# Reshaping a minibinder against a NUDIX hydrolase

Our target was a NUDIX family hydrolase from Lactobacillaceae.

Target sequence: MIDLSADTNKFKETVLNEEEKYNGHIIRAAEQTVALPDGRQAKRDIVYHADAIAILALTADNKMILEKQWRAPVQKLTLEVPAGKIDTRDKTTLDAVNRELNEETRLQAHHVEKITGFYSSIGFSNEYMTLYLATDLSSVTHELPQDDDEKIDLVYVSYEEATVLFENGQLEDAKTNMAYLYWRTLQ

Starting binder sequence: QESQSDAVKRLLRQFDEAKREYGGLIDEATTREFRRILADFILNGEEALPNVENFLRRLRRRLRRRR

Folding the sequences together gives this model.
Amino acid sequence: MIDLSADTNKFKETVLNEEEKYNGHIIRAAEQTVALPDGRQAKRDIVYHADAIAILALTADNKMILEKQWRAPVQKLTLEVPAGKIDTRDKTTLDAVNRELNEETRLQAHHVEKITGFYSSIGFSNEYMTLYLATDLSSVTHELPQDDDEKIDLVYVSYEEATVLFENGQLEDAKTNMAYLYWRTLQ
Amino acid sequence: QESQSDAVKRLLRQFDEAKREYGGLIDEATTREFRRILADFILNGEEALPNVENFLRRLRRRLRRRR
Repeated sequence: MIDLSADTNKFKETVLNEEEKYNGHIIRAAEQTVALPDGRQAKRDIVYHADAIAILALTADNKMILEKQWRAPVQKLTLEVPAGKIDTRDKTTLDAVNRELNEETRLQAHHVEKITGFYSSIGFSNEYMTLYLATDLSSVTHELPQDDDEKIDLVYVSYEEATVLFENGQLEDAKTNMAYLYWRTLQ
Repeated sequence: QESQSDAVKRLLRQFDEAKREYGGLIDEATTREFRRILADFILNGEEALPNVENFLRRLRRRLRRRR
């Protein structure tokens, strides 16, 4: 087994200073000055973002749930699996997954398991995402509030339909491609 | 009567049959165009179905002429 921590001293960059450049609703951005292992200095752009989850939600008739929504950073519509930030409201993994499903799809899952975790843009951001499989879905009895300024349309796709979309390059989102590729391993 | 999922399976099968029948005369550009039109049907529903069916009909007619 490879132990990366044994090489820490050879690679570590020591943070000498951090200057906040932006403090917004979703992210904080900063410029760090770091000392390299050889003593030289460099600058690092850092984006701080809350941890998040993403959900491969599969219906009883074996369809994946996608959300059609506008994404400001890319100025277009996307197809994405349900996702959201983790916050202090969430006591368990099941609670976090079901809160997000309720808010976005009005469904609850009676079975949830972790697929994997990853940094979404590790070169500059500390956002860590966890992808879950959610099955045994049913309608919620009590709807949680939604953000009034977001429009999301749901799209339900079979595995064959998702494959066509994937091959046509219309699943352009990393967590969504990961969910589809995981689903492919289950076929 | 035919669900969208079943229609997609049928249309994929029809394209594959054309590829087998014509010995690989269907190039990559044609495959990409079929995939794009099929994706449009998946996203926009039954109103786009004739586009896929017309594409396949025209493709088979064109391939017969070149054979």

Every structure and every effect on binding here was computed, not measured.

## Helix 2 and the target surface around V164

Round 1 made the substitution L43E in the binder's second helix. In a real protein, this would probably compromise binding severely. The leucine had rested against the target's L79 and L165, and with glutamate there the binder could not be placed reliably. The likely problem was the cost of putting a charge against two hydrophobic side chains.

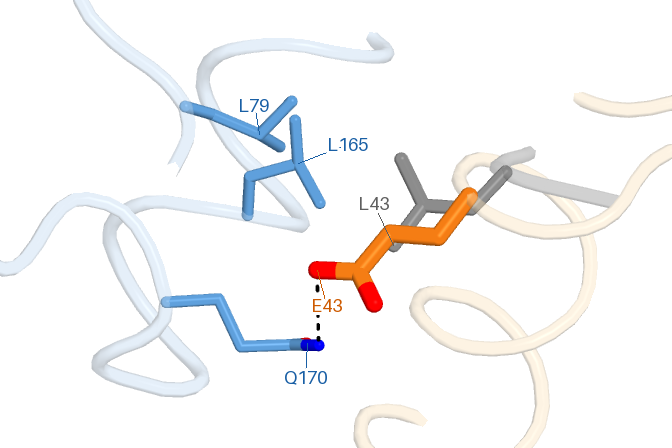
L43E is shown with the old side chain in gray, the new one in orange, and target residues L79, L165 and Q170 in blue. Throughout, dashed lines are the polar contacts of just the one model drawn; the text goes by what most predictions agree on, which may be fewer bonds.

Round 2, R35Y+L38A: predicted binding improved over the starting design. Tyrosine gave up the arginine's salt bridge to target E167 and lay against V164 and E167, while the smaller A38 still reached V164. On helix 1, the binder's S5 gained a hydrogen bond to target E161, and V8 gained contact with E160. Perhaps the pair let the binder settle differently, though we cannot credit either substitution alone. This became the best design so far.

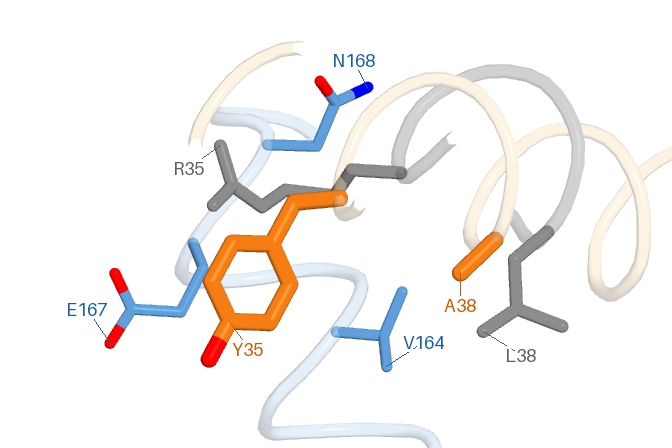
R35Y+L38A is shown beside target residues V164, E167 and N168.

Round 3's variant, K9V+Y35D+A38H, was predicted to lower affinity sharply. The binder's K9 had touched target E160, and Y35 and A38 had shared V164; now no dependable complex emerged. An aspartate near target E167 could have been repelled, and histidine could have crowded V164, but those effects were not separated.

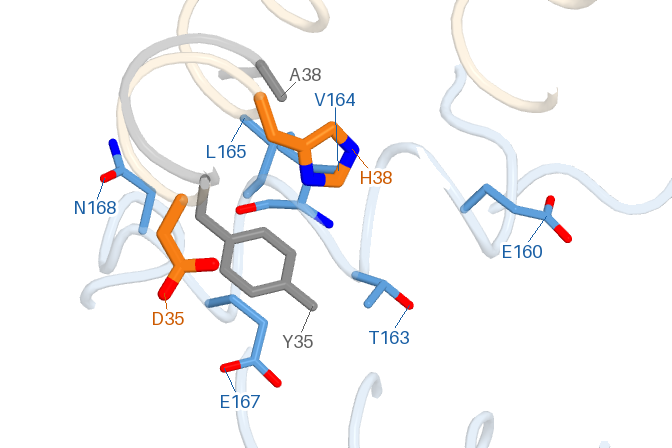
Y35D and A38H are laid onto the earlier design's pose, near target residues including V164, E167 and N168.

## Helix 1 and the target's E160 and E161

In round 4, the binder with K9R+A38L underperformed the best design so far in the predictions. R9 formed a salt bridge with target E160, and the restored leucine still met V164, but the binder's V8 lost E160. That contact had arrived together with A38, so the larger leucine may have held helix 1 away.

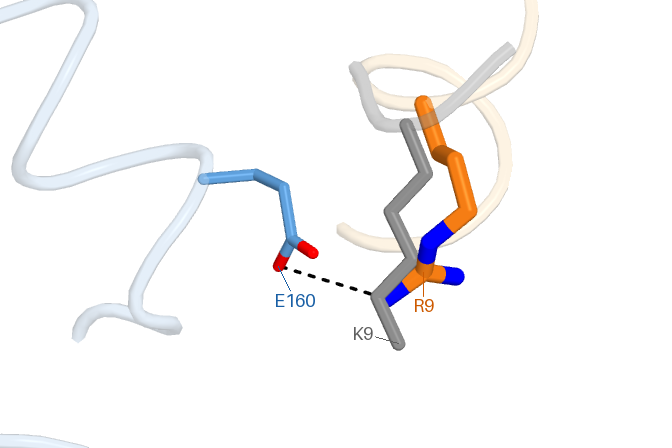
K9R is shown next to target E160.

Round 5 tried Q4Y+S5H+L43Q, which would be expected to weaken binding greatly. The binder's Q4 and S5 had both hydrogen-bonded to target E161, and L43 had lain against L165 and Q170. The variant had no convincing docked position. As in round 1, a polar residue had replaced L43, although the two new rings could also have contributed.

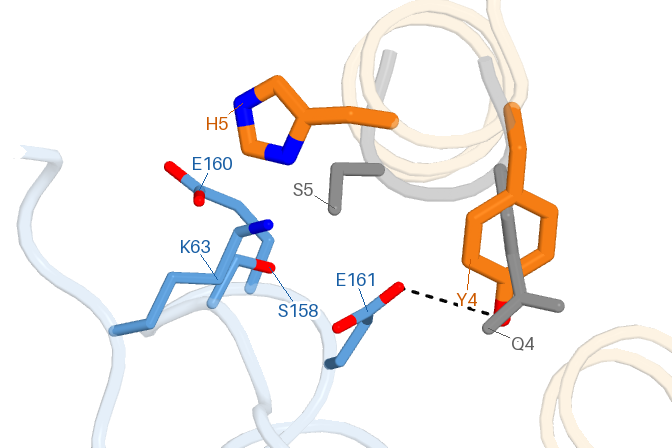
Q4Y and S5H are shown with target residues K63, S158, E160 and E161.

Round 6, S5H alone: modelled binding deteriorated relative to the best design so far. Histidine kept a hydrogen bond to target E161 and added packing against K63 and E161, so the contacts did not explain the loss. One inference is that this spot suited a small side chain better than a ring.

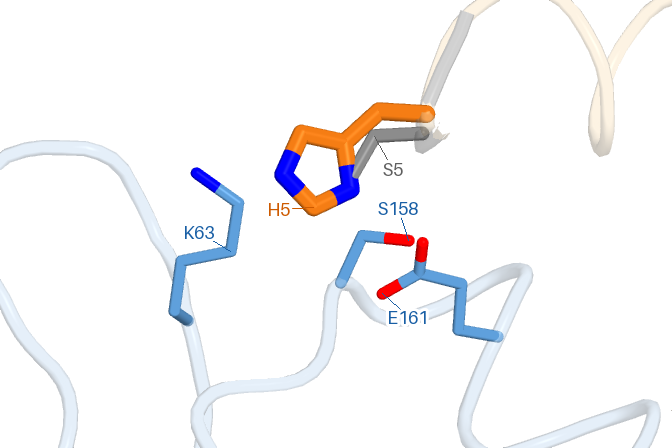
S5H is shown among target residues K63, S158 and E161.

Round 7's variant, Q4R, was computed to be affinity-enhancing. Where glutamine had offered a hydrogen bond to target E161, arginine made a salt bridge and also hydrogen-bonded to the backbone of target Y156. The binder's S5 gained a backbone hydrogen bond with E161 too. Arginine is long, positively charged and rich in hydrogen-bond donors, which plausibly let it serve both partners. Q4R was carried forward.

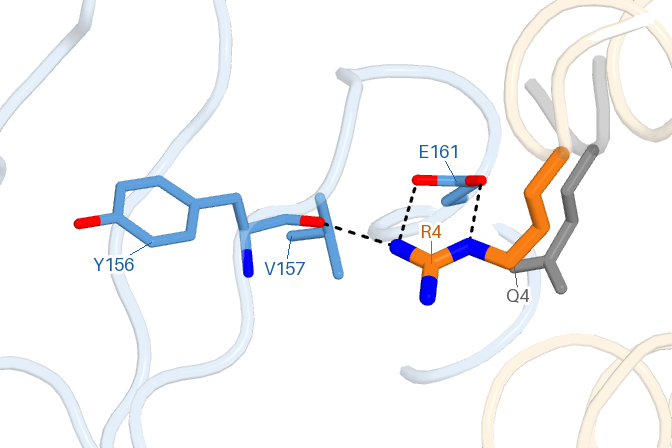
Q4R is shown with target residues Y156, V157 and E161.

## The binding face and its surroundings

In round 8, the binder with E46P roughly matched the best design so far in predicted binding. Neither glutamate nor proline at this helix 3 position made lasting contact with the target, which may be why it mattered so little. E46 stayed.

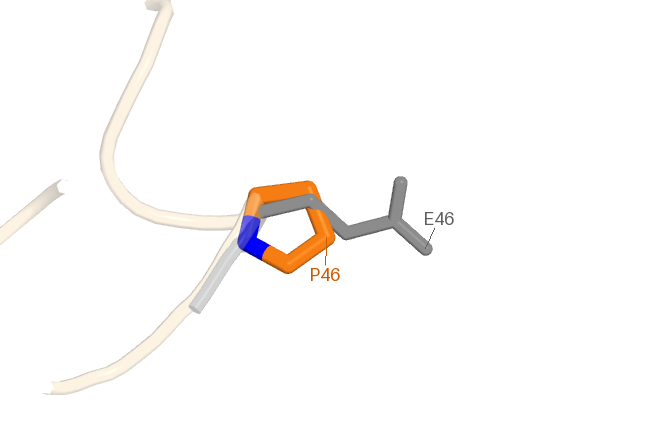
E46P is shown, with no target residue near enough to draw.

Round 9 brought R4F+Y35R, which would probably impair binding badly. No trustworthy arrangement of the two proteins was found. Phenylalanine could not reproduce R4's polar bonds to target Y156 and E161, and the tyrosine against V164 and E167 was gone as well. The starting design had docked with R35, so that residue did not by itself rule out a complex.

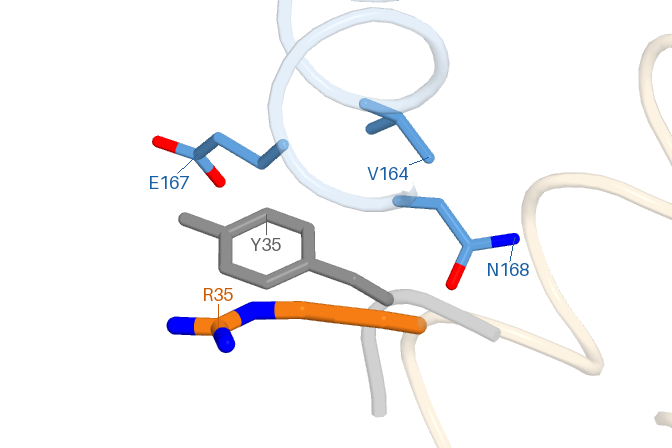
Y35R is shown facing target residues V164, E167 and N168.

Round 10, L12S+I26V+A48K: computed binding improved over the best design so far. The binder's L12 had leaned on target E160 and V164, whereas serine only grazed V164. Position 26, in a loop, and position 48, in helix 3, had no persistent target contact before or after. The contacts left this gain unexplained, and all three substitutions went forward together.

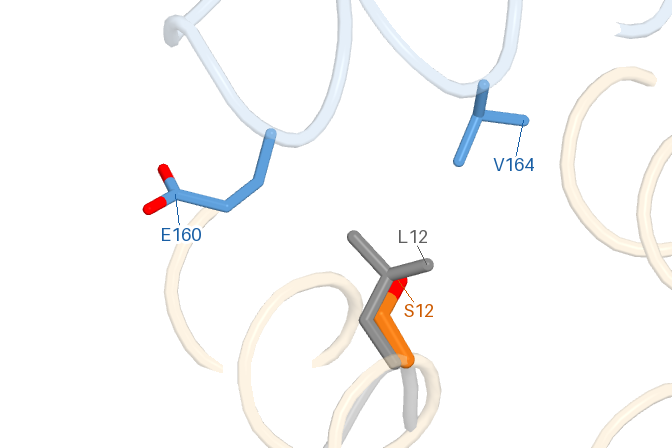
L12S is shown near target residues E160 and V164.

Round 11's variant, E17A, was predicted to leave affinity about the same. Although it sat on helix 1, this position did not engage the target steadily with either side chain, so there was apparently little to lose. The substitution was not kept.

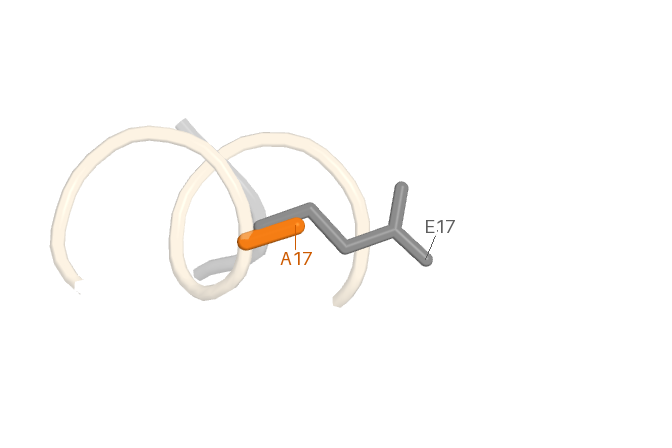
E17A is shown, with no target residue within drawing distance.

In round 12, the binder with S5H+S12L+N44E fell far below the best design so far in modelled binding. H5 again met target K63 and hydrogen-bonded to E161, but the backbone hydrogen bond seen with serine was gone. L12 recovered its contacts with E160 and V164, while position 44 on helix 2 stayed out of the interface. Histidine had already hurt on its own, but it need not account for the whole drop.

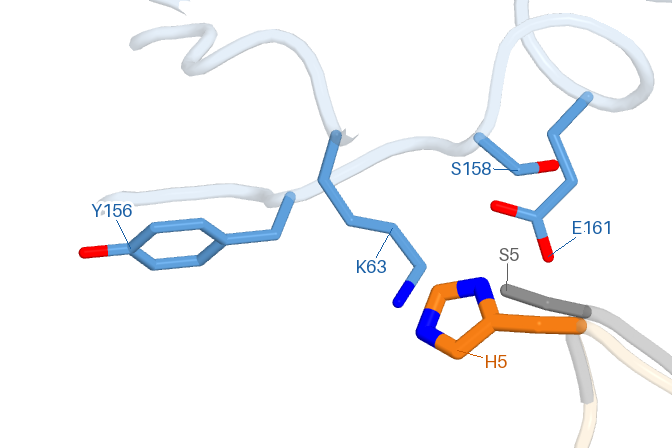
S5H is shown alongside target residues K63, Y156, S158 and E161.

Round 13 combined R4I+S5H+A39N, and binding would be expected to suffer heavily. The binder's position on the target became uncertain. Isoleucine could not replace arginine's bonds to target Y156 and E161, histidine was back at position 5, and asparagine added bulk where A39 had fitted against target N168. Any of these could have contributed.

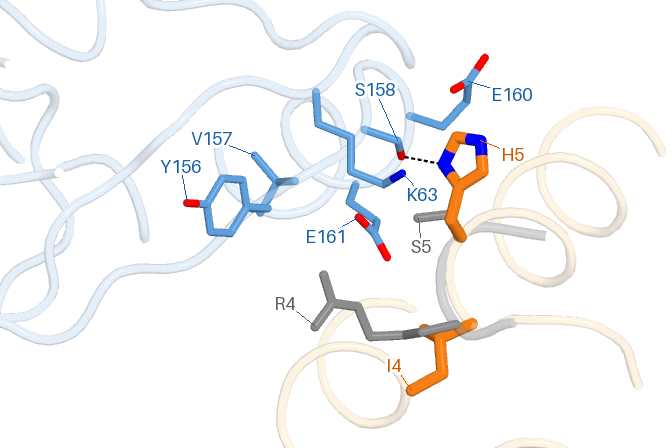
R4I and S5H are shown with target residues including K63, Y156 and E161.

Round 14, F41Y: predicted binding held about steady against the best design so far. The substitution added a hydroxyl to a ring on helix 2, but neither version touched the target consistently, so the new group presumably had no partner there. F41 remained.

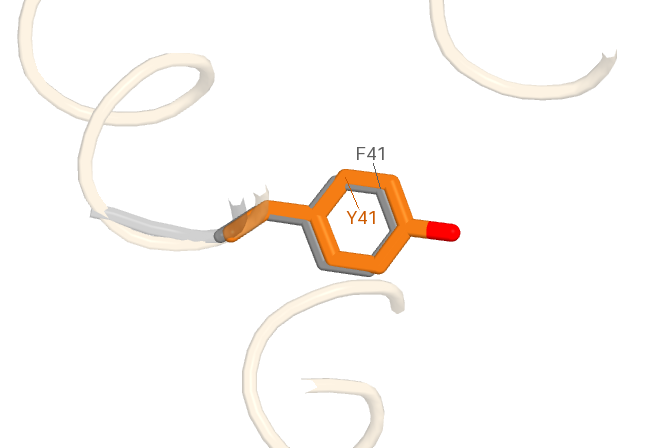
F41Y is shown, with no target residue close enough to appear.

## Both helices along the target's E160 to N168

Round 15's variant, S5D+Y35D+I42V, was computed to be strongly affinity-lowering, and it yielded no reliable complex. The binder's S5 had bonded to target E161, and Y35 had covered V164, E167 and N168, so each aspartate brought negative charge toward a glutamate. Valine also shortened I42, which had spanned E161, V164 and L165. Repulsion and poorer packing were both plausible causes.

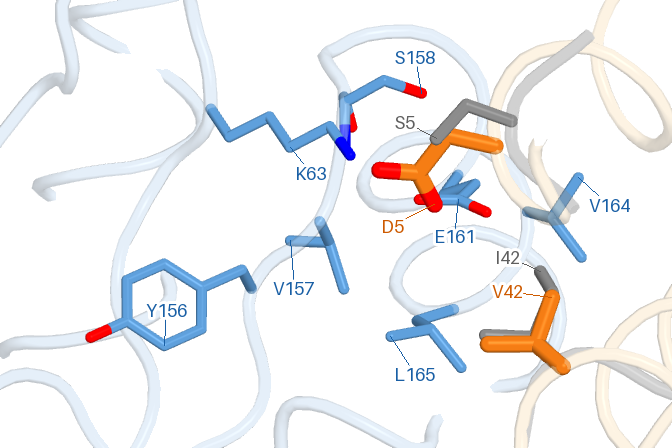
I42V and S5D are laid onto the earlier design's pose, with target residues including S158, E161, V164 and L165.

In round 16, the binder with S5V+K9Q was predicted to trail the best design so far by a wide margin. Valine touched target S158 but lacked the backbone hydrogen bond with E161. Glutamine still lay against E160, without lysine's positive charge, and the binder's V8 lost its E160 contact. Together they seem to have loosened helix 1's fit to the two glutamates.

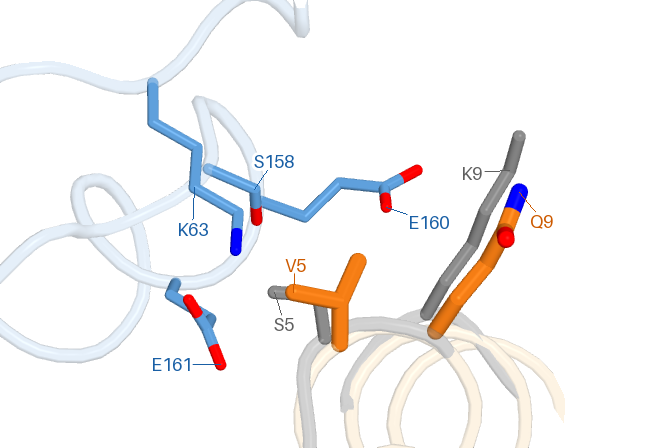
S5V+K9Q is shown with target residues K63, S158, E160 and E161.

Round 17 introduced R4T+Y35R+A38L, which would probably leave binding much weaker. Threonine only brushed target E161, forfeiting the salt bridge and the bond to Y156. R35 regained its salt bridge to E167 but lacked tyrosine's contacts with V164 and N168. L38 still met V164 and, as in round 4, the binder's V8 lost E160. The recovered salt bridge apparently did not offset the other changes.

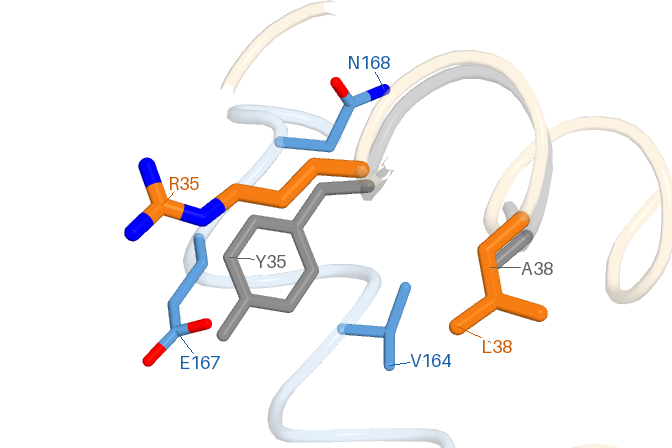
Y35R and A38L are shown against target residues V164, E167 and N168.

## The whole interface

The best design overall came from round 10. It carried Q4R+L12S+I26V+R35Y+L38A+A48K, had a confidently modelled interface, and was predicted to bind far better than the starting design.

Final binder sequence: QESRSDAVKRLSRQFDEAKREYGGLVDEATTREFYRIAADFILNGEEKLPNVENFLRRLRRRLRRRR

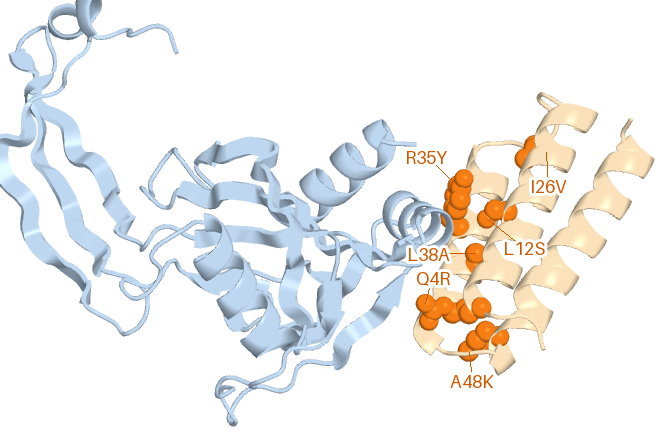
The final complex is shown with the target in pale blue, the binder in pale orange, and side chains that differ from the start as orange spheres.

So what did this target want from a binder? Opposite its acidic E160 and E161, the predictions favored arginine at binder position 4, reaching both E161 and the Y156 backbone, and a small serine at position 5. V8 and K9 completed that side of the interface.

On helix 2, they favored tyrosine at 35 paired with alanine at 38, both against target V164. The hydrophobic I42 and L43 covered target L165, while the small A39 and a backbone hydrogen bond involving R36 engaged N168. Serine at 12 was favored only as part of a trio with V26 and K48.

The clearest things to avoid were glutamate at 43 and histidine at 5, each unfavorable alone. Combinations that removed R4, put aspartate near the target's glutamates or enlarged A38 also fared poorly. And an added contact or salt bridge was no guarantee of better predicted binding.